# Mutations at a nanobody interface with a LysR family regulator

The binder covered a patch of a LysR family transcriptional regulator from Gammaproteobacteria, made up of a short strand, nearby helices and their adjoining loops. It was a nanobody (VHH) that reached this surface mainly through CDR2 and CDR3.

Target sequence: MSKLRQMEVFVAVVEAGSFAEAAVQVGMSAVMVGRHIQSLETALNTRLIQRTTRRQSVTGEGRLFYAEAKTALEQIEYAFKRVEASPPTDPAACCA

Starting nanobody: DVQLVESGGGLVQPGGSLRLSCAASGRTFSSLSFGWFRQAPGKAREFVVAINSKGMELDAVSLEGRFTISRDNAKNTVYLQINSLRPEDTAVYYCASATTNNIMALRHESGFDYWGQGTLVTVSS

Structure prediction before any mutation:
Amino acid sequence: MSKLRQMEVFVAVVEAGSFAEAAVQVGMSAVMVGRHIQSLETALNTRLIQRTTRRQSVTGEGRLFYAEAKTALEQIEYAFKRVEASPPTDPAACCA
Amino acid sequence: DVQLVESGGGLVQPGGSLRLSCAASGRTFSSLSFGWFRQAPGKAREFVVAINSKGMELDAVSLEGRFTISRDNAKNTVYLQINSLRPEDTAVYYCASATTNNIMALRHESGFDYWGQGTLVTVSS
Repeated sequence: MSKLRQMEVFVAVVEAGSFAEAAVQVGMSAVMVGRHIQSLETALNTRLIQRTTRRQSVTGEGRLFYAEAKTALEQIEYAFKRVEASPPTDPAACCA
Repeated sequence: DVQLVESGGGLVQPGGSLRLSCAASGRTFSSLSFGWFRQAPGKAREFVVAINSKGMELDAVSLEGRFTISRDNAKNTVYLQINSLRPEDTAVYYCASATTNNIMALRHESGFDYWGQGTLVTVSS
């Protein structure tokens, strides 16, 4: 799984407010969402979301990374939209 | 509409603990997100802690983990546990509710739709 995908999954978890809702939004199982988050935390050598049997919370590092990840993802979206100013006329090809 | 009523404020000594309650009515409690804010005399209202309807939490980093939010869906009540009280914690504490589950939006007053009238906590100096 790519770092970009891991970032997307993390942002989705924080914005949806749950692993289950994020899973629906990103089109994977809740287990796979958890694996993406775990892989991201391993790569960063820190916890972004603290989980216990009763609690989930966004850590201070999670808050900081969210700000950076959100900005990065918005810049990527921006780049695509600027090129998409001349979209193809075949909607079946563009809307999968 | 949501109605929020805070209680449990009062005079406490430094180093003590206090639990505030926020009774909510008017909508399905389990679908709501909640936050606690506080306003010290002469200061702007500031974020303390939030919990969304799925149980994800976020607190203000400057409060060093001394403030814990919890919710009891059976009693339609949100709690704020305040530990290791300090004189600078003297403030009116407000409960707020929202329909968004985006925990980052819940750091800000604009993320909330309904507010209680507040309960005063005074920590003796």

Numbering is sequential along each chain, rather than by an antibody scheme. At the start, CDR2 ran along target strand Q56–V58 and touched loop residues G17 and S18, while CDR3 met helical residues V14, E15, R63 and Y66. All structures and effects described here came from a prediction model, not from measurement. Each step mutated the baseline, meaning the best design so far, and was compared with it.

## 1. L58F

L58F in CDR2 was predicted to be severely damaging. The leucine had rested against target V58 and R63, whereas the variant could not be placed reliably on the target. The larger, rigid ring may have fitted poorly among these particular neighbors.

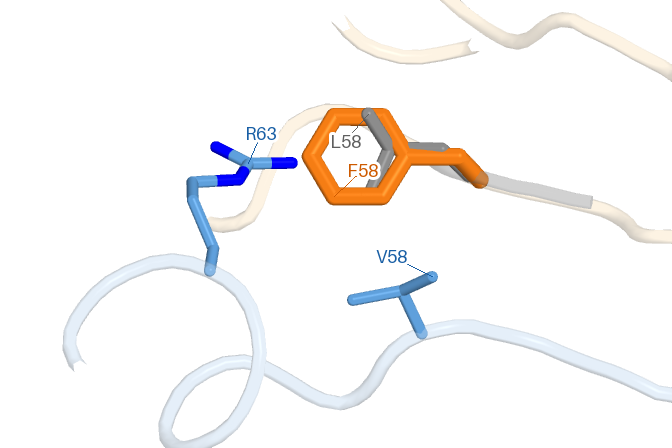
L58F overlaid on the earlier pose near target V58 and R63, with the old side chain gray, the new one orange and target residues blue. The close-ups each come from a single predicted structure, whose polar contacts are dashed; the discussion ignores those that don't recur across predictions.

## 2. K54Y

The CDR2 mutation K54Y was computed to be favorable. Lysine had touched only target S18, but tyrosine spread across G17, S18 and E21. A flat ring probably suited this loop, where glycine leaves the backbone exposed. The variant became the baseline.

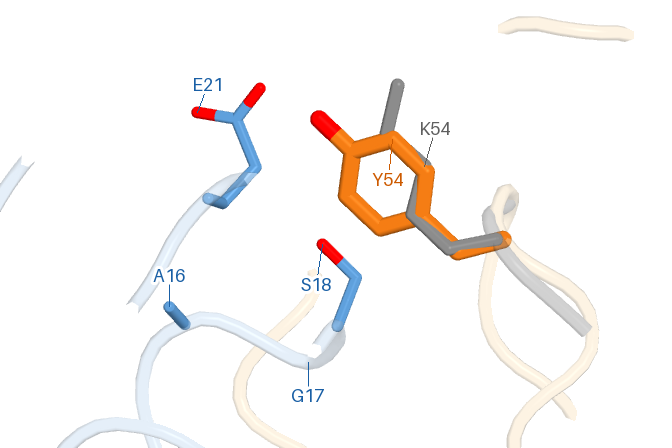
K54Y beside target A16, G17, S18 and E21.

## 3. Y54D

Y54D ranked worse, and tyrosine was kept. Aspartate still met target S18 but no longer reached G17 or E21. It covered less surface, and its negative charge may have been unwelcome near E21.

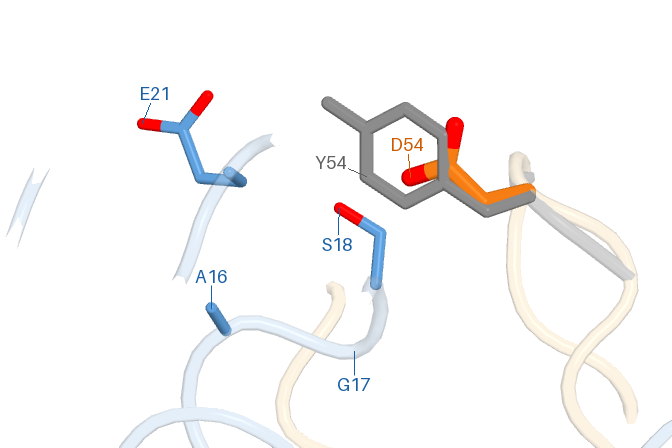
Y54D with target G17, S18 and E21.

## 4. D59Y

D59Y in CDR2 was predicted to be tolerated, with no clear gain. Aspartate had formed a salt bridge and a backbone hydrogen bond with target R63, while tyrosine hydrogen-bonded to target R55 instead. The exchange seemed roughly even, and the baseline retained D59.

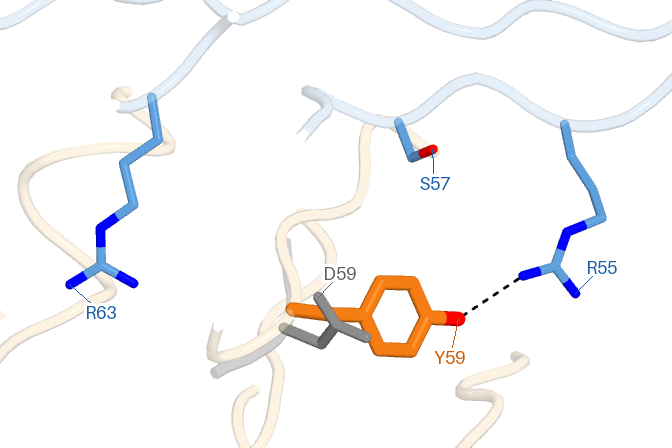
D59Y near target R55, S57 and R63.

## 5. Y54R/E57W/N102R

With Y54R/E57W/N102R, the nanobody was far less likely to bind, by the model. No dependable complex emerged, so the variant was dropped. Previously, Y54 had covered the target's G17 loop and N102 in CDR3 had touched target E15. Binder E57 had formed a salt bridge with target R55, leaned on S57 and paired its backbone with Q56 and V58. The loss could not be assigned to any one mutation.

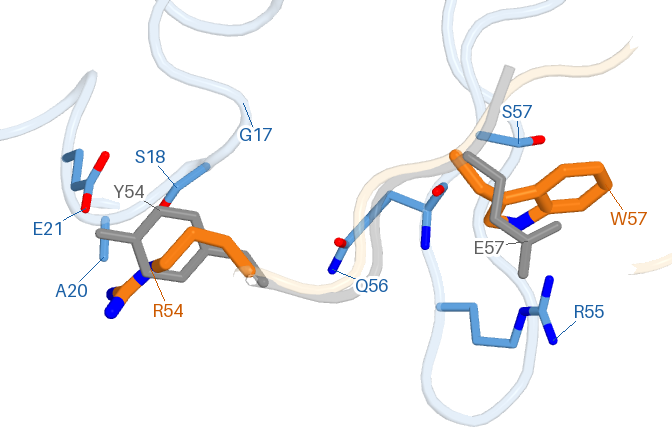
E57W and Y54R with target G17, S18, E21 and R55–S57.

## 6. L58N

The L58N variant was expected to be a weaker binder. Asparagine hydrogen-bonded to target R63 but gave up the leucine's packing against both V58 and R63. This suggested that nonpolar contact was worth more here than one polar bond, and leucine stayed.

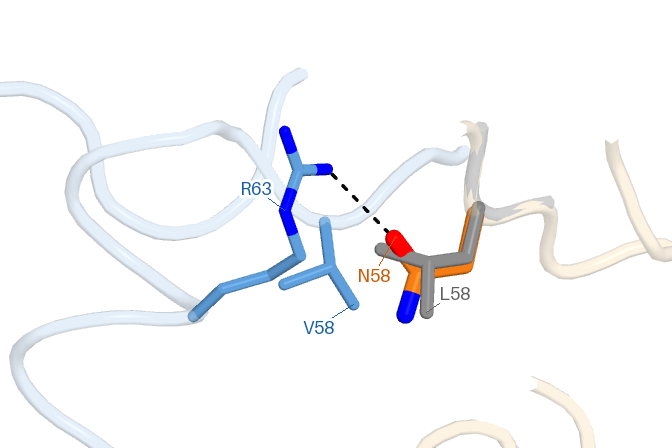
L58N next to target V58 and R63.

## 7. N52Q/M56S/N102Y

N52Q/M56S/N102Y ranked far worse and was not kept. In the baseline, N52 in CDR2 had hydrogen-bonded to the backbone of target G17, binder M56 had lain against target G17 and V58, and N102 had touched target E15. The variant's position was too uncertain to show whether the longer amide, the small serine or the added ring was responsible.

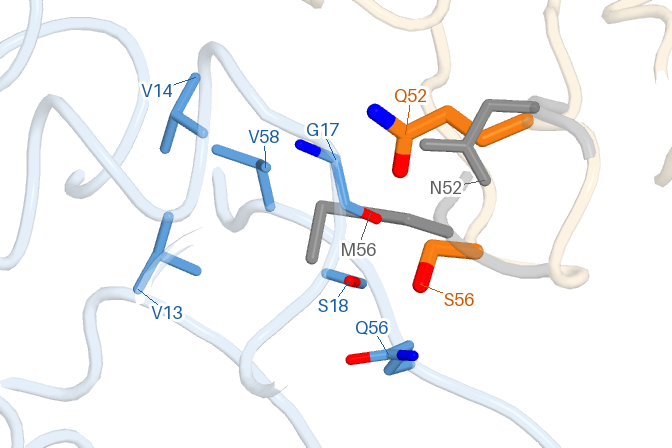
M56S and N52Q superimposed on the earlier pose, near target V13, V14, G17, S18, Q56 and V58.

## 8. D59E/I103L/M104V

The combination D59E/I103L/M104V was computed to be highly unfavorable. In CDR3, M104 had spanned target V14, V58, R63 and Y66, but the shorter valine reached only Y66. L103 kept the isoleucine's backbone bond and packing with target V14 and also touched G17. Binder E59 left target R63 for S57 and the V58 backbone.

Elsewhere, Y54 lost target G17, binder M56 traded target V58 for F19, and binder V61 met target G60 and L64. Losing the methionine's reach was one plausible cause, but any of the mutations could have contributed. None was retained.

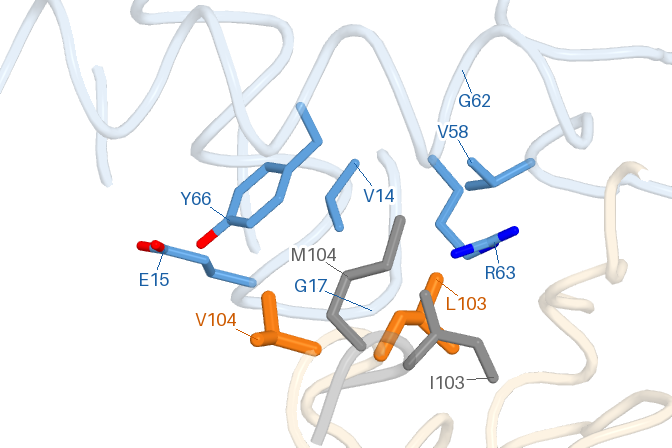
M104V and I103L among target V14, G17, V58, R63 and Y66.

## 9. R107E

R107E in CDR3 was predicted to be advantageous. The arginine had only grazed target Y66, and in the starting design it had sat close to the like-charged target R63. Glutamate lay against R63 and formed a salt bridge with it, so complementary charge was the likely benefit. E107 joined Y54 in the baseline.

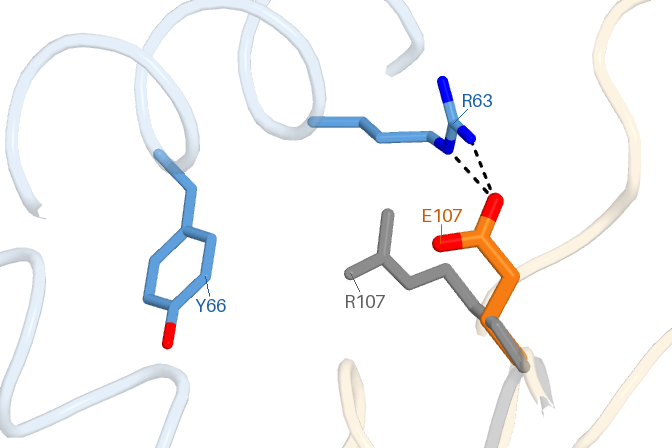
R107E with target R63 and Y66.

## 10. E57T

E57T ranked about level with the baseline and was not adopted. Threonine lost the salt bridge to target R55 and the contact with S57, yet preserved the backbone hydrogen bonds to Q56 and V58. Main-chain pairing apparently mattered more here than charge.

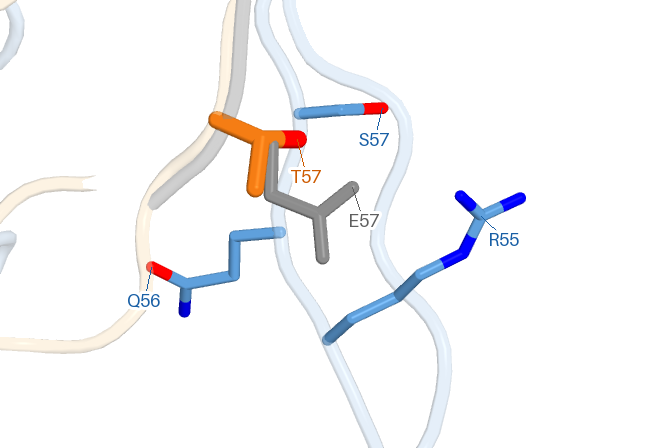
E57T alongside target R55, Q56 and S57.

## 11. E57T/L58F/A98G

E57T/L58F/A98G was expected to give a stronger binder, and it became the baseline. Binder T57 again kept the strand pairing without the salt bridge. Binder L58 had by now touched only target V58, whereas F58 contacted both V58 and R63. Binder M56 also gained contact with target Q56. Position 98 in CDR3 had no lasting target contact as either alanine or glycine.

The contrast with step 1 showed that the effect of phenylalanine depended on the surrounding sequence. The contacts did not reveal which of the other mutations, new or inherited, accommodated it.

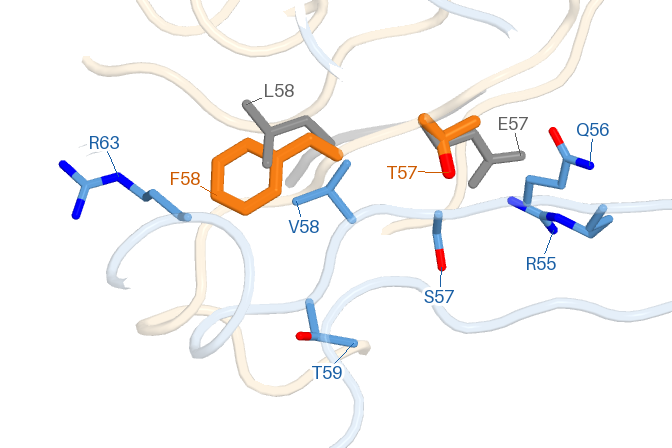
E57T and L58F along target R55–T59 and R63.

## 12. Y54L/F58Y/N102R

Y54L/F58Y/N102R was predicted to be very damaging and was discarded. The mutations removed the ring over target G17, S18 and E21, added a hydroxyl to the ring beside target V58 and R63, and replaced an asparagine that touched target E15 and shared a backbone bond with it. Without a credible bound arrangement, their effects could not be separated.

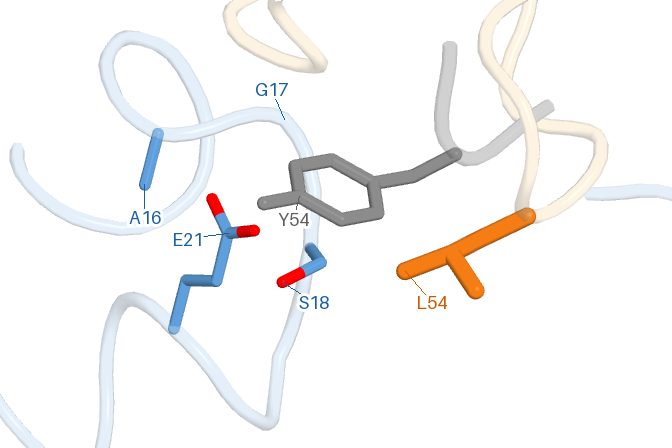
Y54L near target G17, S18 and E21.

## 13. N52Y

N52Y left the nanobody much less likely to bind, by the model. The small asparagine had hydrogen-bonded to the target G17 backbone, and with tyrosine the model found no convincing placement. The ring may have broken that bond and crowded the loop, so N52 stayed.

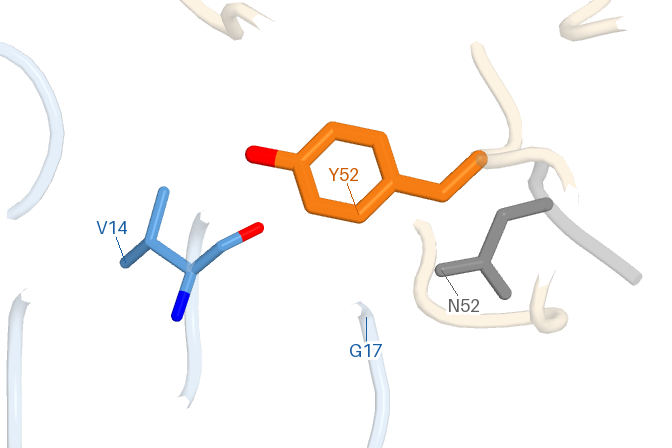
N52Y beside target V14 and G17.

## 14. M56F/T57A/N102W

For M56F/T57A/N102W, the computed effect was strongly unfavorable, and the baseline stood. Binder M56 had fitted against target G17 and Q56, T57 had paired with the target strand, and N102 had bonded to the target E15 backbone. The variant's binding mode was unresolved. Two new rings might have caused crowding, and alanine favors strands less than threonine does, but neither explanation was isolated.

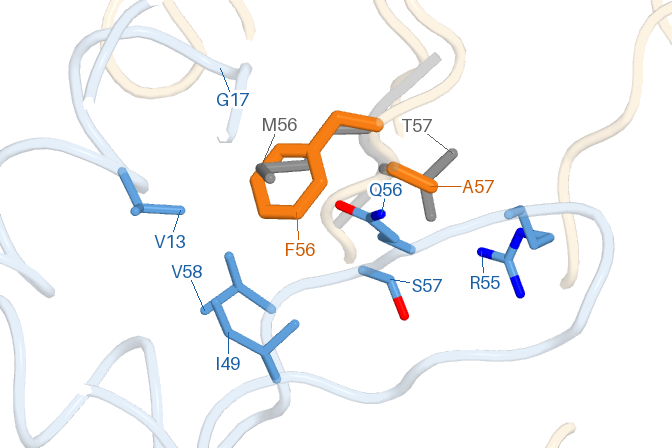
M56F and T57A near target V13, G17 and R55–V58.

## 15. Y54G

Y54G was expected to make a weaker binder and was set aside. Glycine only brushed target G17, abandoning S18 and E21, and binder I103 lost its packing on target V14. New contacts from binder N52, M56 and N102, to target G17, V13 and Y66 respectively, evidently did not compensate. As with aspartate, the result pointed to the value of broad coverage.

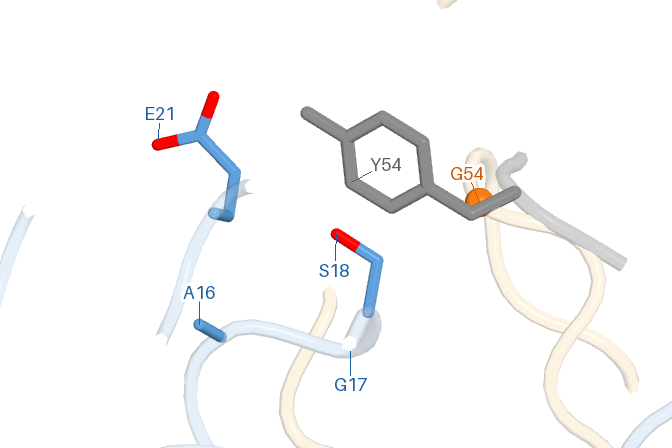
Y54G with target G17, S18 and E21.

## 16. I103L

I103L ranked much worse, so isoleucine was retained. Like isoleucine, leucine touched target V14 and bonded to its backbone, leaving the local contacts uninformative. Further away, binder Y54 lost target G17, N102 lost its backbone bond to target E15, and M104 lost target V58, although binder M56 and V61 gained target V13 and G60. Isoleucine's branching next to the backbone may have held CDR3 in shape. This mutation could also have contributed to the loss in step 8.

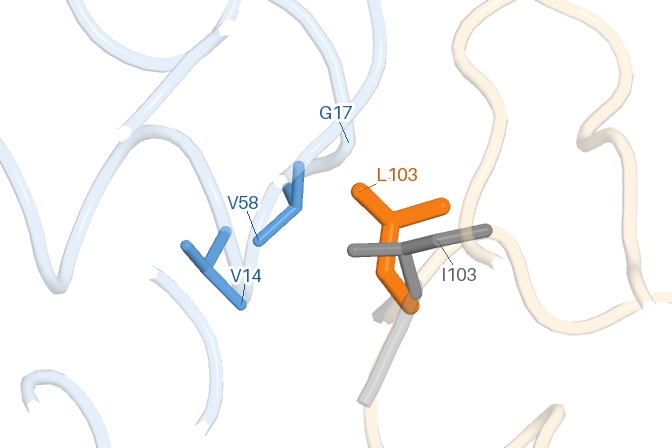
I103L near target V14, G17 and V58.

## 17. F58W

F58W was computed to be markedly unfavorable and was rejected. Tryptophan kept the phenylalanine's contact with target R63 but lost V58. Binder D59 gained a backbone bond to R63 and I103 reached target V58, while Y54, N102 and M104 lost the same contacts as in step 16. The double ring was probably too large to sit here without shifting both loops.

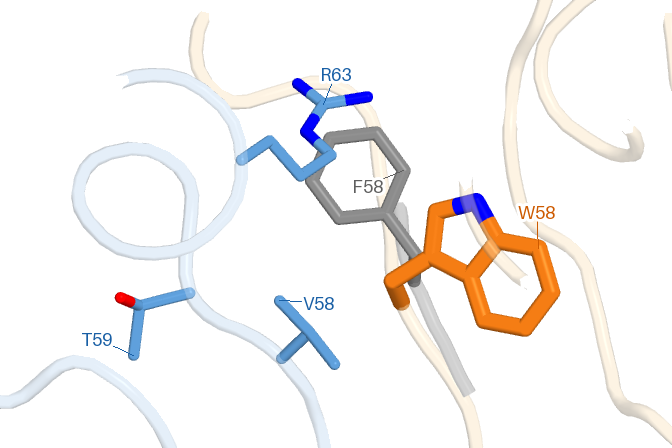
F58W beside target V58, T59 and R63.

## 18. T57L

T57L was predicted to be highly damaging and was not carried forward. Leucine added contact with target R55 and S57 and kept the backbone bond to Q56, but lost the one to V58. Binder I103 again reached target V58, and the same losses recurred at Y54, N102 and M104. Glutamate and threonine had both maintained the full pairing, suggesting that added side-chain contact could not replace it.

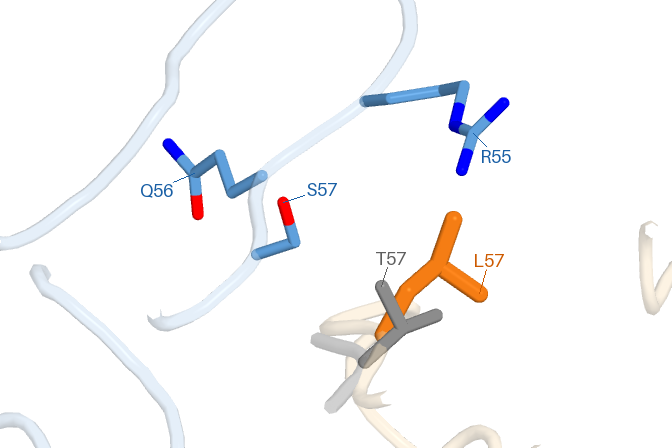
T57L along target R55, Q56 and S57.

## The final design and what the target favors

The best design came from step 11 and carried K54Y/E57T/L58F/A98G/R107E. It ranked far better than the starting nanobody, and its interface was modelled with confidence.

Final nanobody: DVQLVESGGGLVQPGGSLRLSCAASGRTFSSLSFGWFRQAPGKAREFVVAINSYGMTFDAVSLEGRFTISRDNAKNTVYLQINSLRPEDTAVYYCASGTTNNIMALEHESGFDYWGQGTLVTVSS

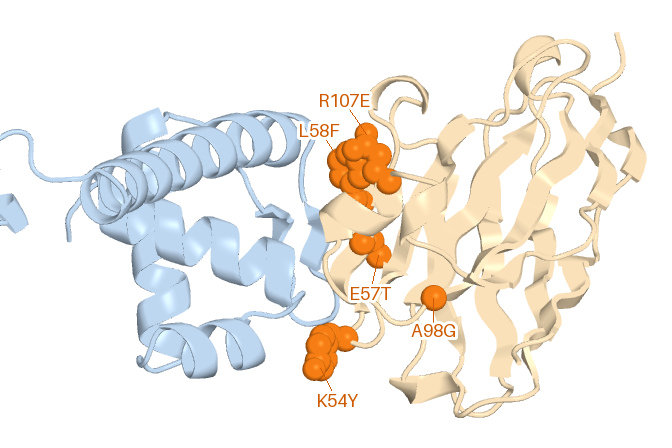
The final complex, with the target pale blue, the binder pale orange and side chains that differ from the start as orange spheres.

The predictions favored a binder anchored to the target's backbone. In CDR2, this meant a small amide at position 52 bonding to target G17, and threonine or glutamate at 57 pairing with target Q56 and V58. In CDR3, N102 and I103 bonded to the backbones of target E15 and V14.

Around these anchors, the model preferred tyrosine at binder position 54 over the G17 loop and an acidic residue at 107 facing target R63. Position 58 needed a nonpolar side chain against target V58, with phenylalanine succeeding only in the later sequence. Binder M56 and M104 supplied flexible packing, although neither was mutated alone, and position 59 tolerated tyrosine.

The predictions argued against tyrosine at binder position 52, very small residues at 54, leucine at 57 or 103, and asparagine or tryptophan at 58. Extra contacts were generally not favored when they came at the expense of backbone pairing.